Fitting a minibinder to an HNH endonuclease

How does a small protein hold on to a surface where greasy side chains lie among charged ones? That was the problem posed by this site on an HNH endonuclease. Covering nonpolar surface is generally favorable, but a partner that does so may also strip water from nearby charges and backbone groups, which then need something in return.

The target sequence was: MTPKKKDRITSIKNSSKKKKLENPDLSGFFRLMLEELSTIRMSMTGKAIHFPTVCNVCHILPKRLYKSVATCRDNIVFLHESEHTVFDMYLDRMEFDKLETEFPFVWKYAVKKVLDMESRGMIKERGRLIIEIIDRYDRRKD

The starting binder, 66 residues long, was: MIDPYELADRIADAIAEAFGLDDWYRFVFAIEPPGETRISIAFSKTDDFNDMDNPIVVKIIIRDRR

Modelled complex:
């Protein structure tokens, strides 16, 4: 193909006057997720995703606040664009009843994955969301 | 033989120039399933492409009919 990919001018050099670059590890992770979704072509709710984009790769624990699991496959659900916005809104507001009602399969999966990651010591951050999920869903504490 | 990521970068540059997005963050993904090249380009004002910022997304399919 090309003689050397490292010698190629990247879009970063050609495009950004802000000098802000996407984290290379996160970019690589998103590309792996999109390769997986390009094979599956379906959201977790069964909606078709014919052309996967970053809008379909949804973090359960937000990557900005939970950097320890930002590149963890267990912290990802695939959602259609129309679902992702609503899911993120309920998650940001910690509206767990709405997540249980409107995304029952997705949210059950998400809670299981968060608790699995927590039990393995993978989540280093103690933000409000992880605390509230543990308090509401972790029966081993009771 | 063009590298799909090199092609995607050239297209992203052209789109950024045409729509005034030169100072936006961009994410580029390219894949080559059989008989196709698929490119998606996302532009966002922030470095958080998969949240409620609603990035501008461009999808390109190049098919070789055989």
């Amino acid at each position: 193909m090309t003689p050397k990919k490292k010698d190629r001018i990247t879009s970063i050099k050609n495009s950004s006057k802000k000098k802000k670059l996407e984290n290379p590890d996160l970019s690589g992770f998103f590309r792996l997720m999109l390769e997986e979704l390009s094979t599956i072509r379906m959201s977790m709710t069964g909606k078709a995703i014919h052309f996967p984009t970053v809008c379909n790769v949804c973090h359960i624990l937000p990557k900005r606040l939970y950097k320890s699991v930002a590149t963890c496959r267990d912290n990802i659900v695939f959602l259609h664009e129309s679902e992702h916005t609503v899911f993120d809104m309920y998650l940001d507001r910690m509206e767990f009843d709405k997540l249980e009602t409107e995304f029952p399969f997705v949210w059950k999966y998400a809670v299981k994955k968060v608790l699995d990651m927590e039990s393995r010591g993978m989540i280093k951050e103690r933000g409000r969301l992880i605390i509230e999920i543990i308090d509401r869903y972790d029966r081993r504490k009771d | 033989m063009i590298d799909p990521y090199e092609l995607a970068d050239r297209i992203a540059d052209a789109i950024a120039e045409a729509f005034g997005l030169d100072d936006w963050y961009r994410f580029v993904f390219a894949i080559e399933p059989p008989g196709e090249t698929r490119i998606s380009i996302a532009f966002s004002k922030t470095d958080d492409f998969n949240d409620m910022d609603n990035p501008i997304v461009v999808k390109i399919i190049i098919r070789d009919r055989r």

All structures and effects on binding described here came from computed models of the complex, and none was measured.

At the outset, the binder's first strand lay against a target helix, with binder F27 and F29 meeting target R31 and L34. Its second and third strands reached the target loop containing F51 and T53, while a binder loop around positions 48 to 52 approached target V54, K63 and D88. Each trial made one mutation in the incumbent, meaning the best design so far.

The first trial, D22E, left predicted affinity about where it had been. The aspartate, in a binder loop, only grazed target S15 and K17, and the glutamate only grazed K18, although the binder shifted on the target. Lengthening such a peripheral side chain while keeping its charge seemed to matter little, and the starting design remained the incumbent.

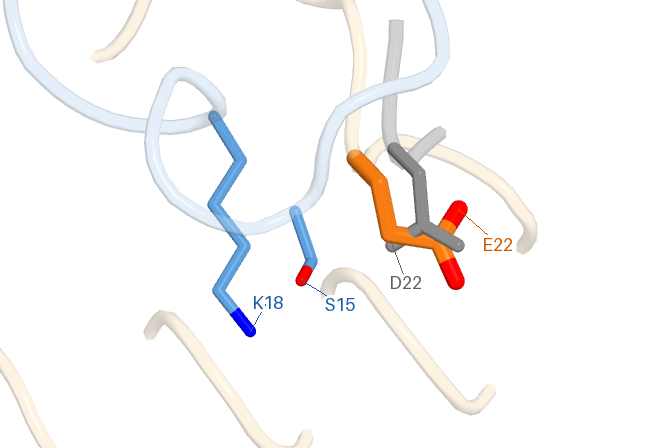
D22E is shown near target S15 and K18, with the old side chain gray, the new one orange and target residues blue. The close-ups each come from a single predicted structure, whose polar contacts are dashed; the text counts only contacts that most of the models share.

With R38L, in the second strand, predicted affinity fell sharply. The arginine had rested against target F51 and hydrogen-bonded to the backbone of H50, despite the like charge of target R41 nearby. Leucine would remove that repulsion, but its side chain cannot make the hydrogen bond, and the variant could not be placed reliably. The arginine's contacts apparently outweighed its cost, so it stayed.

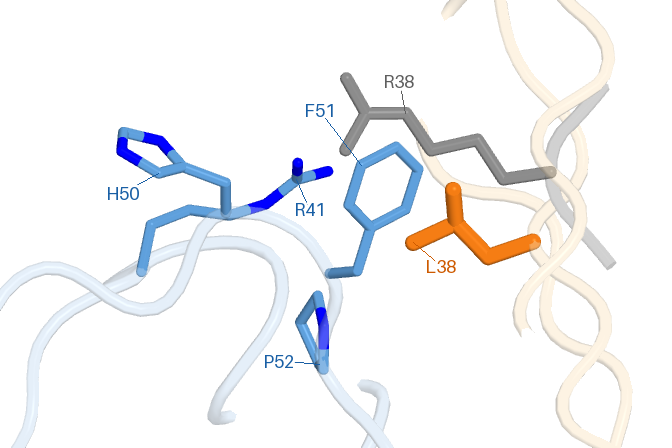
R38L is shown with target R41, H50, F51 and P52.

M52P, in a loop, scored above the starting design and became the incumbent. Methionine had lain against target D88 and M89, whereas proline met H84 and T85 as the binder settled into a different position. Binder N50 also gained contact with target V54, and binder D13 formed a salt bridge with target K13. Proline restricts the backbone, so it may have held the loop in a shape that suited this surface.

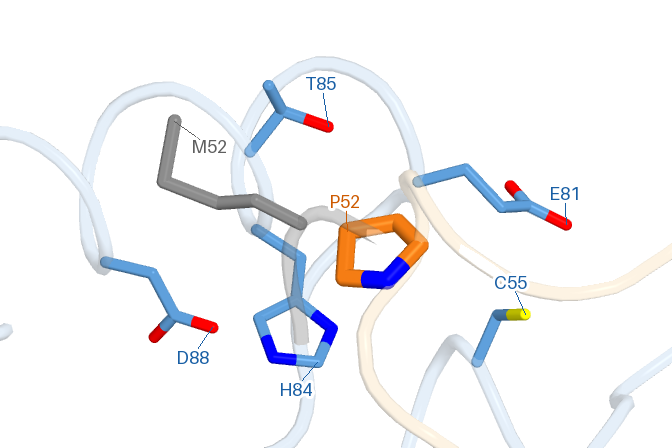
M52P appears with target C55, E81, H84, T85 and D88, the old binder overlaid on the new pose.

Made on that new background, F27L brought a large predicted loss. From the first strand, the phenylalanine had nestled among target S27, F30, R31, L34 and V54. With leucine, the model found no convincing arrangement of the complex. Being hydrophobic was evidently insufficient here, and the broad aromatic ring probably filled the space in a way that a smaller, branched side chain could not.

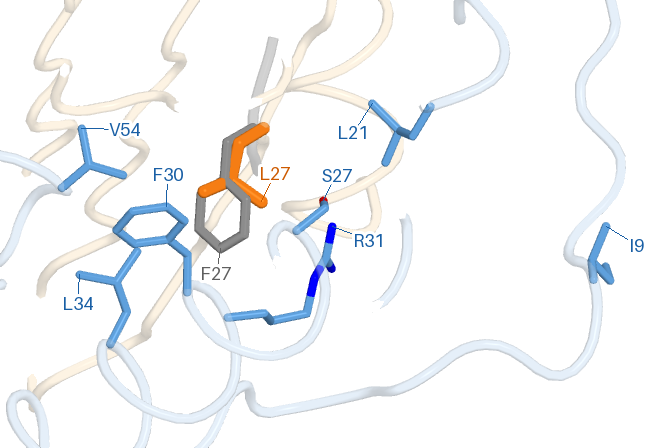
F27L is shown among target residues including S27, F30, R31, L34 and V54.

Y25K, on the same strand, made the design far less likely to bind, by the model. The tyrosine had leaned on target K20, and no dependable placement emerged without it. An aromatic ring can lie along the hydrocarbon stem of a lysine, whereas a second lysine would plausibly give up that fit and add repulsion beside a lysine-rich stretch of the target.

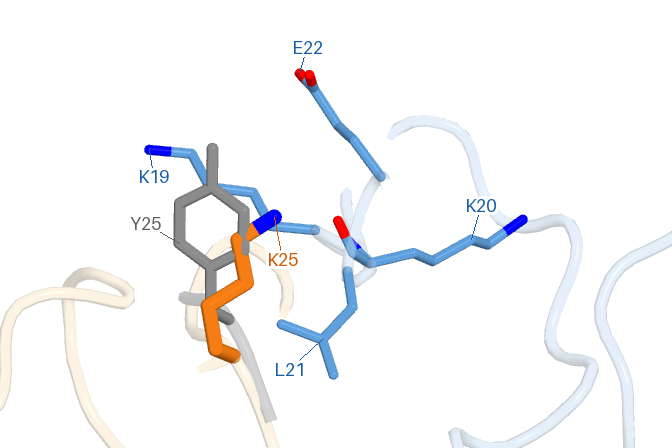
Y25K is overlaid on the earlier pose beside target K19, K20, L21 and E22.

Predicted affinity decreased with Y5D, in the binder's first helix. Tyrosine had packed against target R31, which the short aspartate scarcely reached. Elsewhere, the salt bridge from binder D13 to target K13 disappeared, and one from binder K59 to target E81 formed. An opposite charge near the arginine seemed a poor substitute for the surface of the ring.

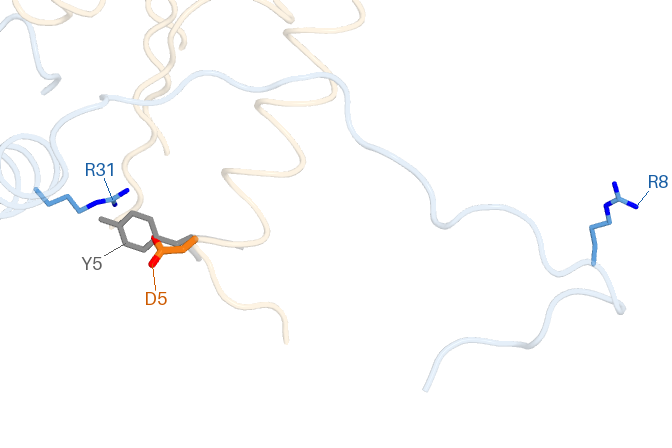
Y5D is shown with target R8 and R31.

I61L, in the third strand, scored far below the incumbent. Isoleucine had sat against target F51, and the leucine variant had no trustworthy docked structure. These side chains are isomers, so the contacts alone hardly explained a loss of this size. Isoleucine branches closer to the backbone, which may have both favored the strand and presented a better shape to the target's ring.

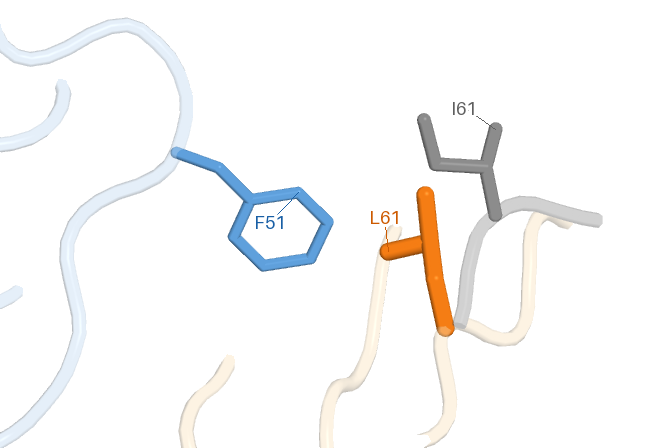
I61L is overlaid on the earlier pose next to target F51.

The next trial, P52A, gave a predicted loss. Where proline had touched target H84 and T85, alanine made no lasting contact. The binder shifted, and its P55 and D13 parted from target C55 and K13, respectively. New contacts, including binder Y25 with target L21 and binder K59 with target E81, did not compensate. Simply being smaller than methionine therefore seemed not to account for proline's advantage.

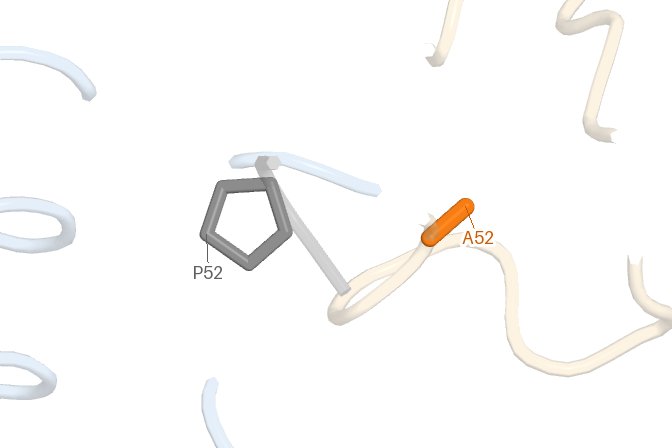
P52A is shown with the old binder overlaid on the new pose and no target residue close enough to draw.

P52N likewise scored below the incumbent. Asparagine merely brushed target T85 and D88, while binder N50 lost its contact with target V54 and binder D13 its salt bridge. Taken with methionine and alanine, this suggested that the position benefited from proline's compact ring, its constrained backbone, or both. Proline was retained.

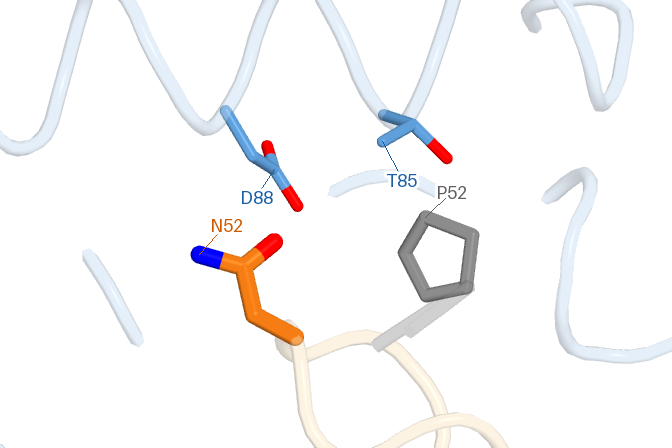
P52N appears with target T85 and D88, the old binder overlaid on the new pose.

When I31R was made in the first strand, predicted affinity fell steeply. The isoleucine had only skimmed target S38, so lost contacts did not explain why the model could no longer settle on a complex. Perhaps a long, charged side chain found no room beside the target helix, or the isoleucine had supported the binder's own fold.

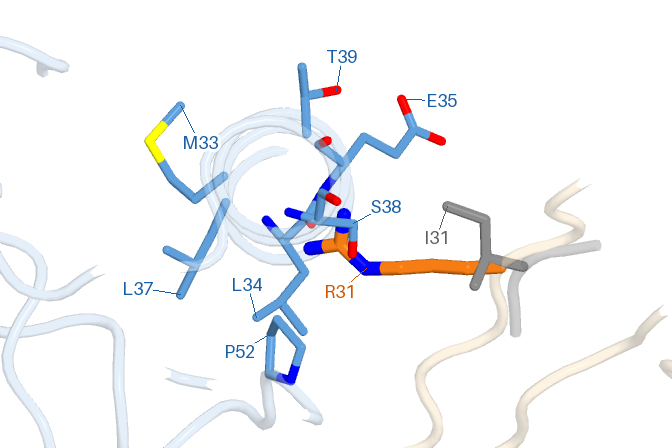
I31R is overlaid on the earlier pose near target residues including L34, E35, L37 and S38.

Y5E left the design less likely to bind, by the model. Glutamate, longer than aspartate, did form a salt bridge with target R31 in place of the tyrosine's packing. As with Y5D, binder D13 lost its salt bridge and binder K59 gained one. Both acids thus fell short of tyrosine, possibly because an exposed ion pair must compete with water and can be worth less than a ring laid against arginine.

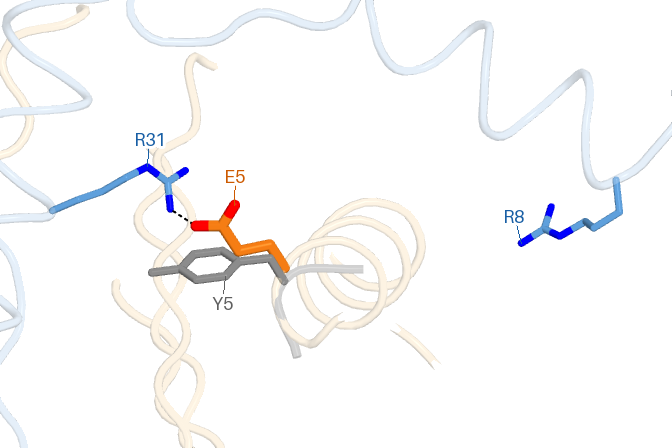
Y5E is shown with target R8 and R31.

A large predicted loss followed F49L. In the incumbent, this loop phenylalanine lay against target F30 and V54, part of the same hydrophobic patch that binder F27 occupied. The leucine variant's position on the target was uncertain. As at position 27, the likely reading was that the patch called for the reach and flat face of an aromatic ring.

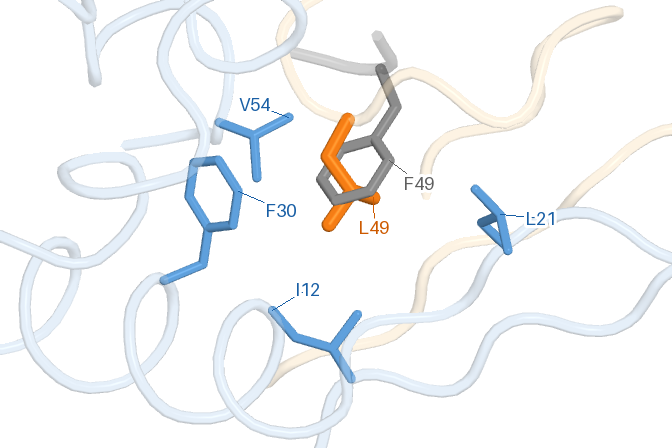
F49L is shown with target I12, L21, F30 and V54.

K59L, in the third strand, decreased predicted affinity greatly. The lysine had stretched across target F51 and T53, a reminder that much of this charged side chain is hydrocarbon. Leucine yielded no reliable complex. It may have been too short or too branched, and it also could not pair with target E81, as the lysine had in the starting design and some variants.

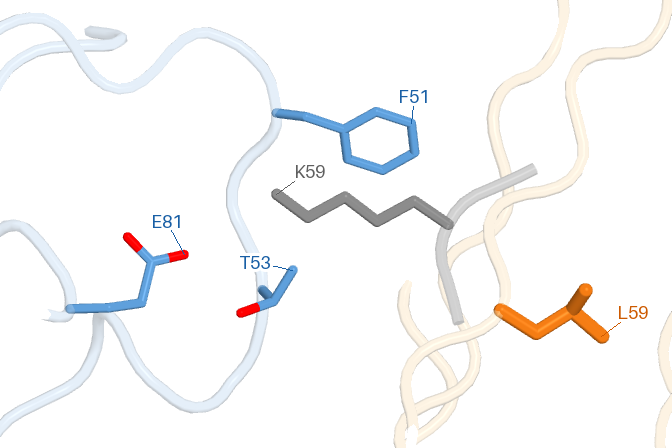
K59L is overlaid on the earlier pose with target F51, T53 and E81.

The loop mutation N50T scored far below the incumbent. Asparagine had hydrogen-bonded to the backbone of target V57 and to K63, while also touching F30 and V54. With threonine, the model could not seat the binder with confidence. Although threonine is polar too, its shorter, branched side chain probably could not reproduce the amide's hydrogen-bonding geometry.

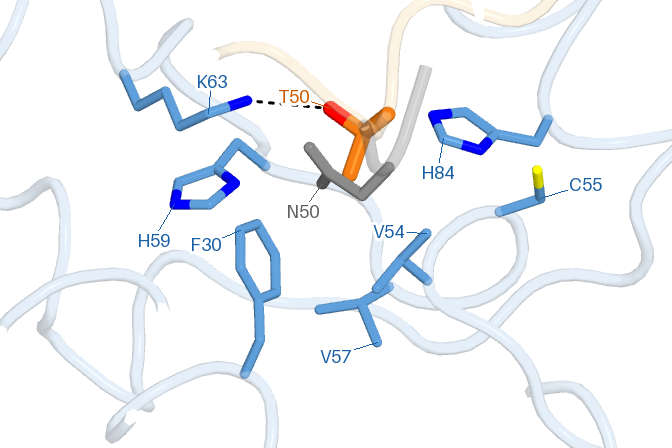
N50T is shown among target residues including F30, V54, V57 and K63.

With D51K, one position along, predicted affinity rose substantially. The aspartate had sat close to target D88, negative against negative, and lysine turned that encounter into a salt bridge. Exchanging repulsion for attraction was the likeliest source of the gain, although neighboring contacts changed as well. Binder D47 gained a backbone hydrogen bond to target K63 as binder N50 lost its bond to that residue, and binder P52 traded target T85 for C55. The bridge from binder D13 to target K13 also vanished, suggesting that it had never been essential. This design, carrying D51K+M52P, became the incumbent.

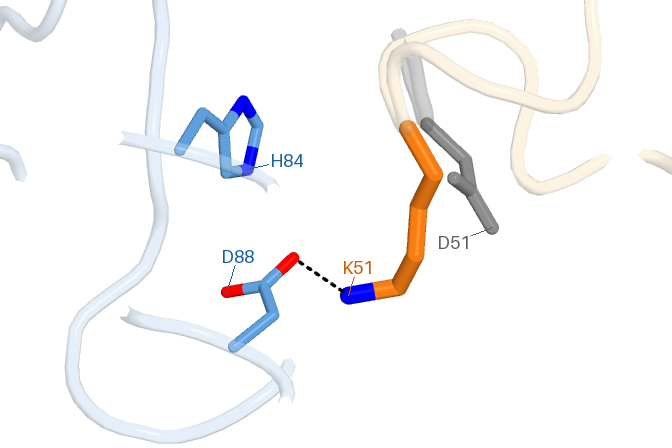
D51K is shown with target H84 and D88.

D23Y, in a different loop, made the new incumbent far less likely to bind, by the model. The aspartate had no persistent partner on the target, and the tyrosine variant gave no credible placement, so the contacts offered no explanation. One possibility was that aspartate helped shape the turn leading into the first strand.

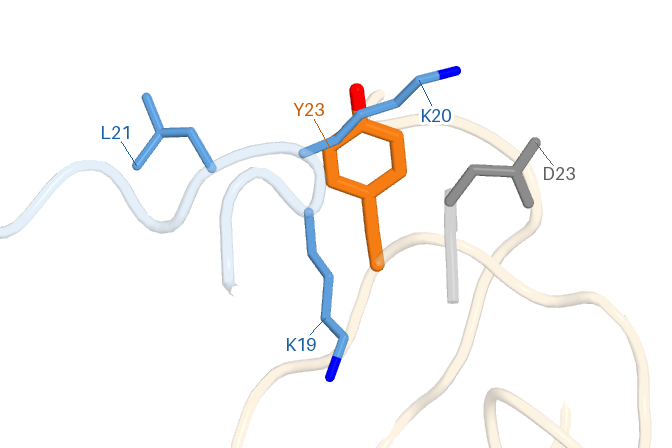
D23Y is overlaid on the earlier pose near target K19, K20 and L21.

V57S, in the binder's third strand, produced a large predicted loss. Valine had rested on target T53, whereas serine kept no regular contact. Binder N50 recovered its hydrogen bond to target K63, but binder D47 lost its own, and binder P52 drew away from target C55 and E81. Replacing a branched, strand-favoring residue with a small polar one may have loosened both the local packing and the nearby loop.

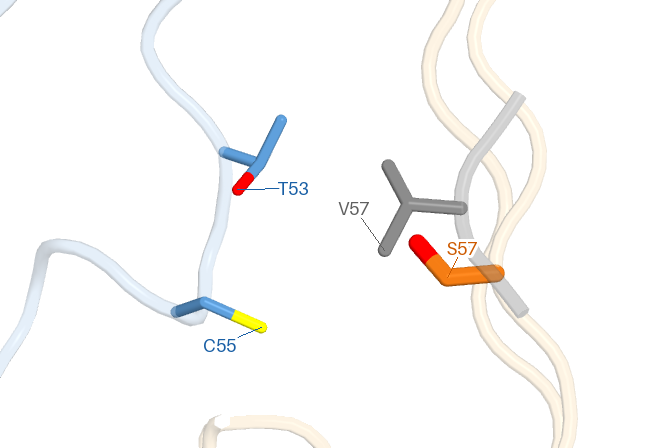
V57S is shown with target T53 and C55.

The best design overall was therefore D51K+M52P, which scored far above the start and had a confidently predicted interface.

Its sequence was: MIDPYELADRIADAIAEAFGLDDWYRFVFAIEPPGETRISIAFSKTDDFNKPDNPIVVKIIIRDRR

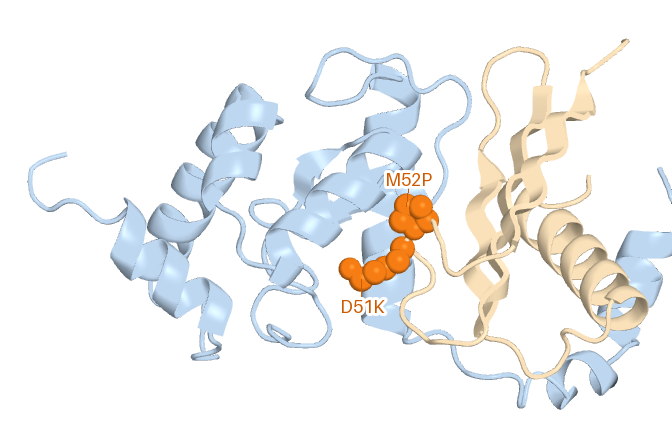
The whole final complex is shown with the target pale blue, the binder pale orange and the side chains from D51K+M52P as orange spheres.

What, then, did this target want from a binder? The predictions favored aromatic rings at binder F27 and F49, over target F30 and V54, and tyrosines at binder positions 5 and 25, against target R31 and K20. Binder V28 and F29 also engaged the target helix but were never varied. Around target F51 and T53, the model preferred the branched binder residues V57 and I61 together with the long side chains of R38 and K59. In the binder's loop, it favored an amide at 50 to bond with the target backbone, a positive charge at 51 opposite target D88, and proline at 52 against target H84.

The same predictions argued against treating leucine as an all-purpose hydrophobic replacement, trading packed rings for charges, or shortening side chains that supplied packing or hydrogen bonds. They also cautioned against putting bulky residues at binder D23 and I31, where having little contact with the target did not mean that a position was free to change.